Interviewer: The target is thermoresistant gluconokinase from Escherichia coli: STTNHDHHIYVLMGVSGSGKSAVASEVAHQLHAAFLDGDFLHPRRNIEKMASGEPLNDDDRKPWLQALNDAAFAMQRTNKVSLIVCSALKKHYRDLLREGNPNLSFIYLKGDFDVIESRLKARKGHFFKTQMLVTQFETLQEPGADETDVLVVDIDQPLEGVVASTIEVIKKGK

The starting minibinder is: MKNLSFEEKKAVFNEFVERVLIVYQYLKDGFITGETGEPMLDKLYDEFEEKTGIDADDFLEMIQ

Here is the predicted structure of the unmutated complex.
């Protein structure tokens, strides 16, 4: 096995608007951790489909999630802490990321619908963002007690607090 | 571009709704983050508003 059990991979997950990218970027900066935005690993075909406005499906998802799985494996070989951003809304998607990565955990940036919705008020596009948020919460299969590799961070606090909480769970969850 | 016929306006409205719903699908199914999806939607909003003179949020609320 080429897994380094002293090295850890954390996938920041949660609905859009939970702050995944901002939190992951700042945590990685403070911890000098490796950082990867999962959107960058879409195959060229997926990028071209999105640019032309075509729907994506599970055949498009499989190679993307496999690429994320492979990247997680590669990052942990040389980095003590690695952070990956991916919404990972369904348990099946989380299971695909886990496969072959026993040192991978999720950090669930958890916020109530009302907290996230209130942050959308008075912004251009708020109607769309509210409708998207409803759909995201309907899609989310919230991690339960059976997913023991999920560390929960409450987002109902300023960004600095969320970052500090995330660092704390990383240090405690080793 | 406010000189569009009724049929041309209908086509612009339908295309806008379809494109917005497809971006919603990328976000709903977790293919992209909001950080990636928001610029896509901003572009669609701007194009719609330029073509029609109608505020995109107002339009979407009206047809809800």
């Amino acid at each position: 096995s080429t897994t380094n059990h002293d090295h850890h991979i954390y996938v920041l997950m949660g609905v859009s608007g939970s702050g995944k990218s901002a939190v992951a970027s700042e945590v990685a900066h403070q911890l000098h951790a490796a950082f990867l935005d999962g959107d960058f690993l879409h195959p060229r075909r997926n990028i071209e489909k999105m640019a032309s406005g075509e729907p994506l499906n599970d055949d498009d998802r499989k190679p993307w999630l496999q690429a994320l799985n492979d990247a997680a494996f590669a990052m942990q070989r040389t980095n003590k802490v690695s952070l990956i951003v991916c919404s990972a809304l369904k348990k099946h998607y989380r299971d695909l990321l886990r496969e072959g990565n026993p040192n991978l955990s999720f950090i669930y940036l958890k916020g109530d619908f009302d907290v996230i919705e209130s942050r959308l008020k008075a912004r251009k596009g708020h109607f769309f963002k509210t409708q998207m948020l409803v759909t995201q919460f309907e899609t989310l299969q919230e991690p339960g007690a059976d997913e023991t590799d999920v560390l929960v961070v409450d987002i109902d606090q300023p960004l600095e607090g969320v970052v500090a909480s995330t660092i704390e769970v990383i240090k405690k969850g080793k | 571009m406010k000189n569009l016929s009724f049929e041309e306006k209908k086509a612009v409205f339908n295309e806008f709704v379809e494109r917005v719903l497809i971006v919603y699908q990328y976000l709903k199914d977790g293919f992209i983050t909001g950080e990636t999806g928001e610029p896509m939607l901003d572009k669609l909003y701007d194009e719609f508003e330029e073509k029609t003179g109608i505020d995109a949020d107002d339009f979407l609320e009206m047809i809800q």

Designer: Every structure and binding effect here is a computer prediction, not a measurement.

Interviewer: What does V20A+K43E do to the binder in the first round?

Designer: It comes out level in the prediction, so the starting design remains the incumbent. A20, in helix 1, reaches target F128, whereas valine had no steady contact. Binder position 43 has no lasting partner with either charge.

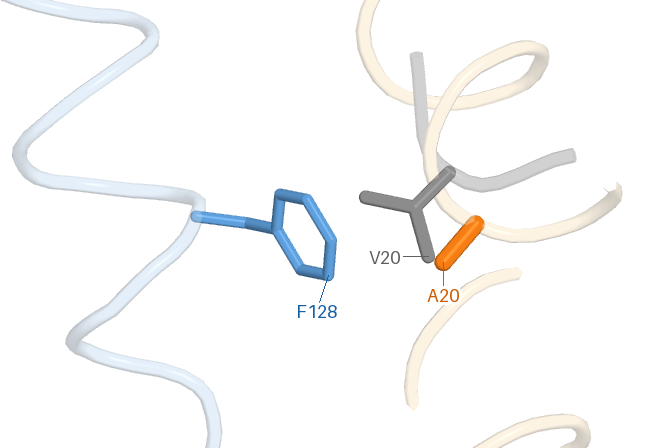
V20A beside target F128, with the old side chain gray, the new one orange and target residues blue. Each close-up shows one of several predicted models, with close polar atoms joined by dashes; some don't hold up in repeat predictions, and the text doesn't count them.

Interviewer: What about I22L+Q25S?

Designer: Predicted binding hardly changes, and neither substitution is kept. Leucine rests against target G53 and P55 just as isoleucine did. Serine loses the glutamine's hydrogen bond to the backbone of target L56, which suggests that bond is dispensable.

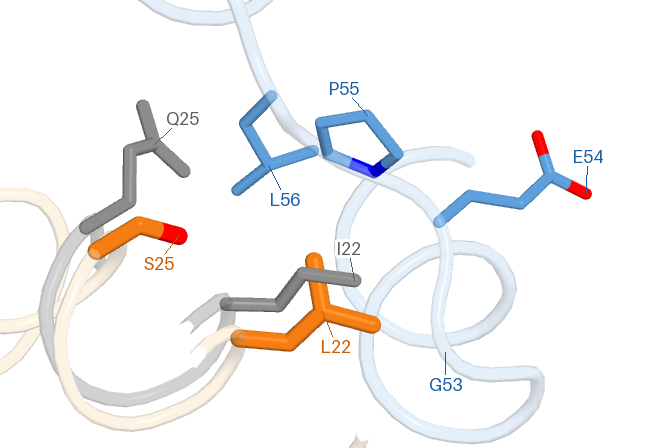
I22L+Q25S with target G53, E54, P55 and L56.

Interviewer: And V20A+Y24V?

Designer: That comes out ahead in the prediction and becomes the incumbent. The tyrosine in helix 1 lay against target F128 and Q131, while valine meets target Q131, M132 and T135. Binder F16, V17, A20 and L21 now gather around target F128, so removing the bulky ring may let the helix settle against it. The first round's result with V20A points toward Y24V as the cause, though neither appears alone.

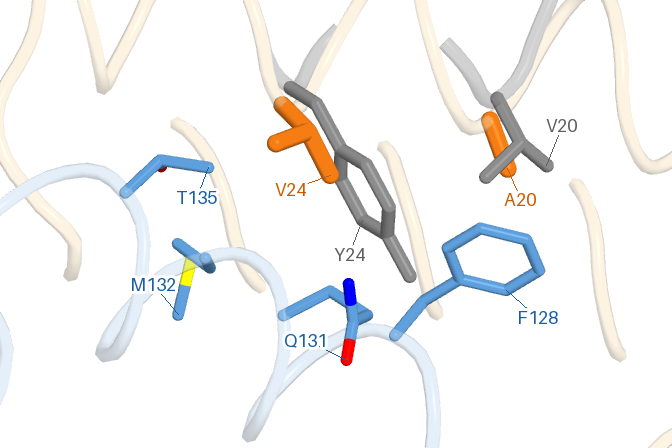
V20A+Y24V with target F128, Q131, M132 and T135.

Interviewer: How does L21E fare on that design?

Designer: It is predicted to bind more tightly and is carried forward. Glutamate touches target F128 as leucine did, presumably through its methylene groups, and makes no new salt bridge. The contacts don't explain the gain.

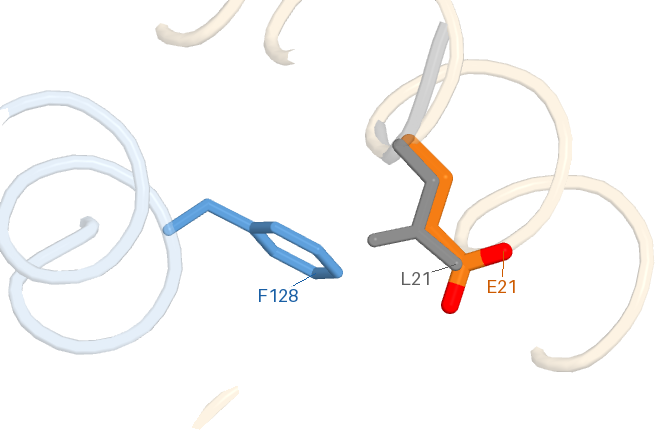
L21E beside target F128.

Interviewer: What happens with E21F+M40K?

Designer: The pair is predicted to destabilize the complex severely, so the incumbent stays. Beforehand, binder E21 touches target F128, and M40 in helix 2 grazes target M50. Afterward, the binder cannot be placed reliably, so there are no new contacts to read and neither substitution can be singled out.

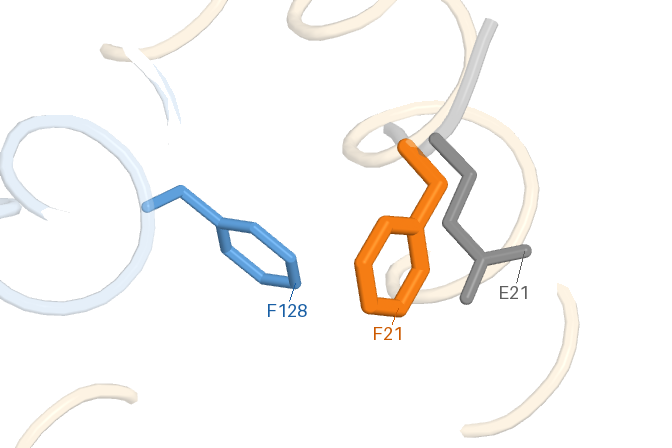
E21F beside target F128.

Interviewer: And Y26L+T33S?

Designer: The predicted effect is neutral, and the pair is not adopted. In helix 1, leucine keeps the tyrosine's hydrophobic contacts with target M50 and L56, but loses target P55 and E54, including a hydrogen bond to the latter's backbone. In the following loop, serine preserves the threonine's hydrogen bonds to target D39 while losing touch with target K20.

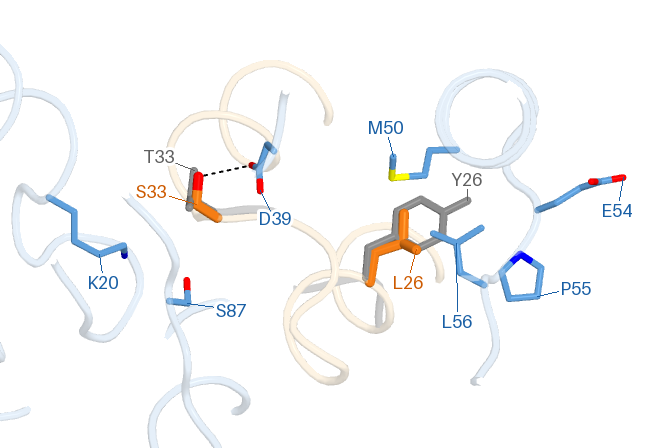
Y26L+T33S with target K20, D39, M50, E54, P55 and L56.

Interviewer: What does L27A do?

Designer: It comes out far ahead in the prediction and becomes the incumbent. Like leucine, this helix 1 alanine touches target M132 and hydrogen-bonds through its backbone to target Q136. It also nestles against Q136, while binder L41 gains contact with target M132 and binder V24 regains target Q131. The smaller side chain probably allows a closer fit to that target helix.

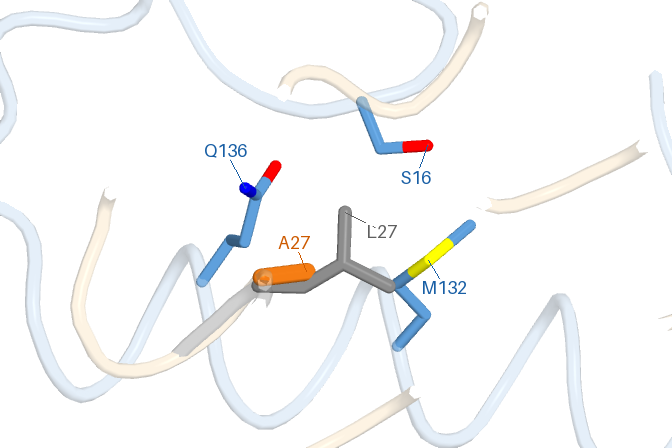
L27A with target S16, M132 and Q136.

Interviewer: How about T33E+D42S?

Designer: That is expected to hurt badly and is dropped. The loop glutamate gains a salt bridge to target K20 and hydrogen bonds to target S87. However, it trades the threonine's side-chain hydrogen bond to target D39 for a negative charge beside that aspartate. In helix 2, serine gives up the salt bridge from binder D42 to target K129. Repulsion, the lost bridge or both could be responsible.

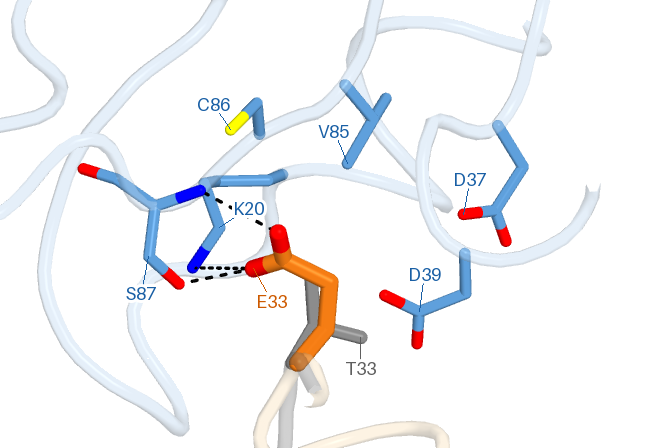
T33E with target K20, D39, V85, C86 and S87.

Interviewer: And L60W?

Designer: Binding is predicted to be weaker, so leucine stays. Both side chains reach from helix 3 to target F127, but with tryptophan, binder D57 no longer lies against that ring. The larger residue may disturb the local fit without finding a new partner.

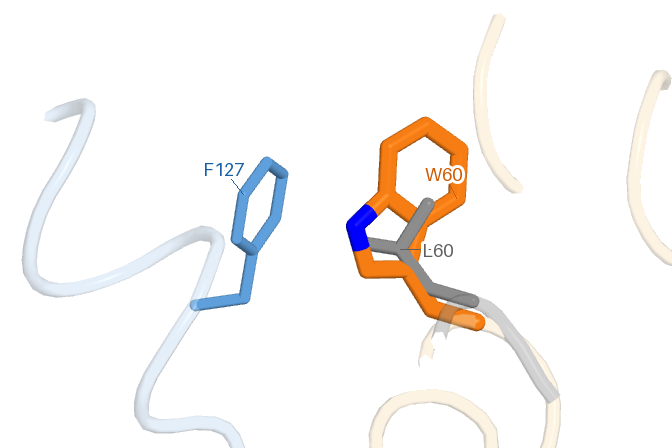
L60W beside target F127.

Interviewer: What comes of T36Y+L60M?

Designer: It ties with the incumbent in the prediction and is not kept. At binder position 36 in helix 2, a hydrogen bond to target D39 gives way to simple packing against it. Methionine maintains the contact with target F127. Binder D57 again loses its packing there, so that loss alone is unlikely to explain the tryptophan result.

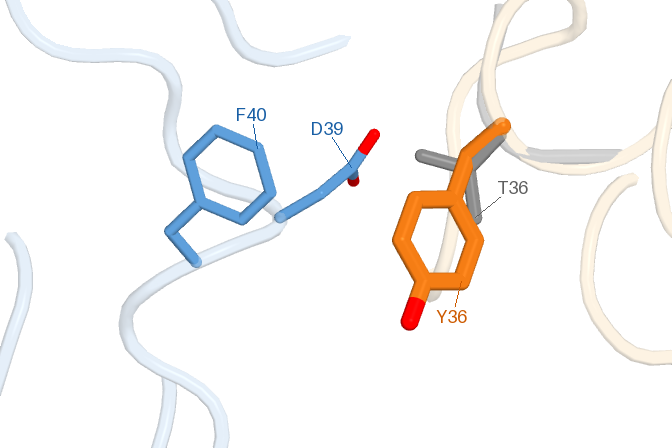
T36Y with target D39 and F40.

Interviewer: What about Y26M+T33S?

Designer: The predicted effect is strongly negative, and the incumbent holds. Serine again keeps the hydrogen bonds to target D39, but methionine touches only target M50, losing E54 and L56. The binder's loop also loosens, with F31 leaving target D60 and W64, and I32 leaving target M50. Since T33S was tolerated alongside Y26L, I suspect the methionine and its failure to reach target L56, although that round preceded L27A.

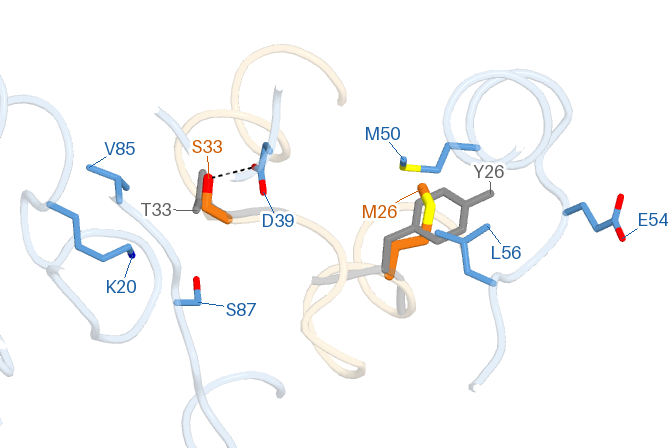
Y26M+T33S with target K20, D39, M50, E54 and L56.

Interviewer: And D29L?

Designer: It falls slightly behind in the prediction and is set aside. This position at the end of helix 1 hydrogen-bonds to target R61 through its backbone, which leucine also does. Losing a negative charge near the arginine might account for the small cost.

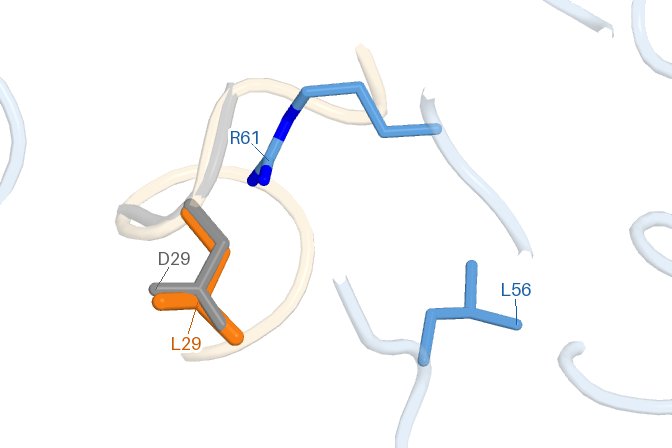
D29L with target L56 and R61.

Interviewer: How does E49W do?

Designer: No real change in binding is expected, so glutamate remains. Its salt bridge from helix 2 to target K124 disappears, and tryptophan finds no steady partner. Binder D46 also pairs with that lysine, which may make this bridge redundant.

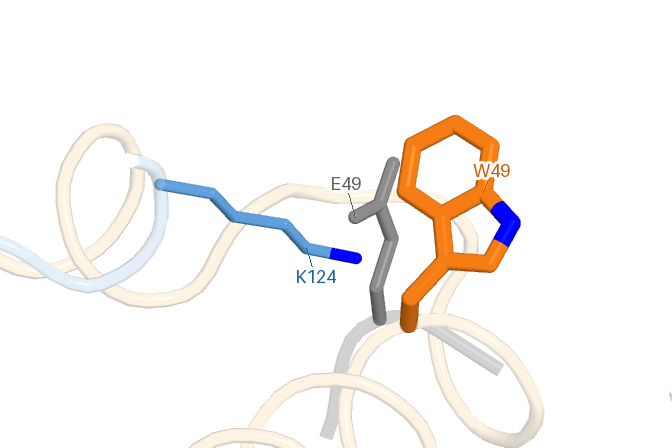
E49W beside target K124.

Interviewer: And D42W?

Designer: That design is predicted to bind far more weakly and is discarded. The salt bridge to target K129 is replaced by a hydrogen bond to the backbone of target K124. Binder Y45 also loses its bond to the backbone of target F128, and binder A27 its packing against target Q136. Both designs that replace D42 fare very poorly, suggesting its bridge matters, though tryptophan's bulk may contribute here.

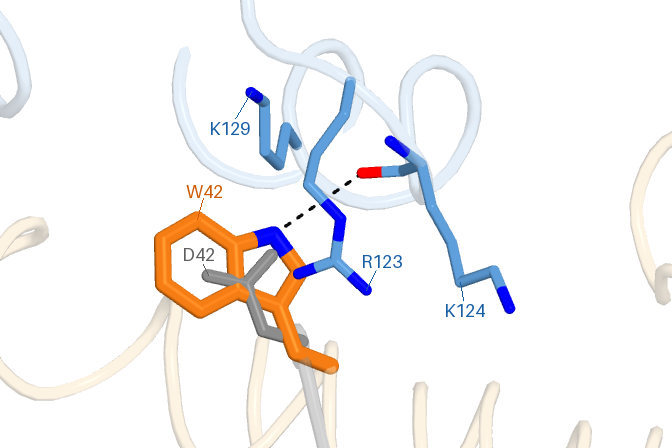
D42W with target R123, K124 and K129.

Interviewer: What does G30A do?

Designer: It is predicted to destabilize the complex greatly, so glycine is retained. This loop residue only brushes target W64 and L89, and with alanine no trustworthy binding arrangement emerges. There may be no room for a methyl group, or the turn may need backbone angles that favor glycine.

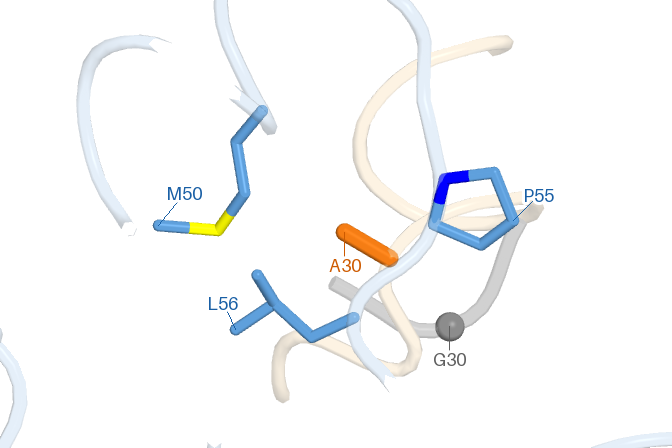
G30A, with the old binder laid onto the new pose and target M50, P55 and L56 drawn.

Interviewer: Which design is best overall?

Designer: The one carrying V20A+L21E+Y24V+L27A, which comes out far ahead of the start in the prediction and has a confidently modelled interface. Its sequence is: MKNLSFEEKKAVFNEFVERAEIVVQYAKDGFITGETGEPMLDKLYDEFEEKTGIDADDFLEMIQ

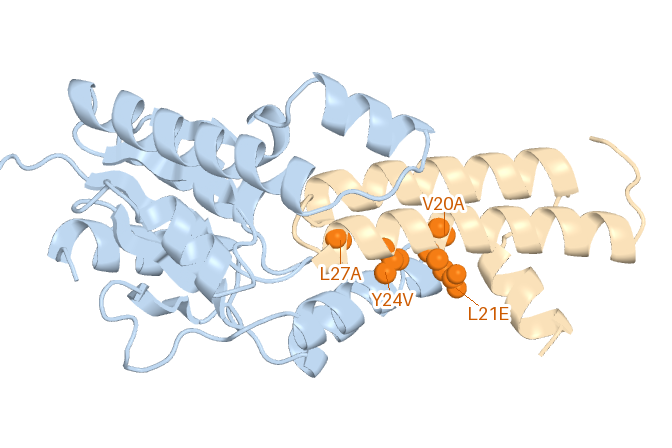
The final complex, with the target pale blue, the binder pale orange and the side chains changed by V20A+L21E+Y24V+L27A as orange spheres.

Interviewer: So what does this target want from a binder?

Designer: The predictions favor small hydrophobic side chains, binder V24 and A27, against the target helix bearing Q131, M132, T135 and Q136. Target F128 is surrounded by binder F16, V17, A20, E21, L41 and Y45, with glutamate preferred to leucine at 21. Binder position 26 appears to need a side chain reaching both target M50 and L56, as tyrosine and leucine do.

In the binder's loop, they favor keeping G30, the F31 ring against target H42, R61 and W64, and a small hydroxyl residue at 33 for target D39. Farther along, they favor binder D42 opposite target K129, and leucine or methionine at 60 against target F127. Binder positions 36 and 49 seem more forgiving.

They argue against alanine at binder position 30, tryptophan at 42 or 60 and, mildly, leucine at 29. Methionine at 26, glutamate at 33 and E21F+M40K also look risky, though that evidence comes only from paired substitutions.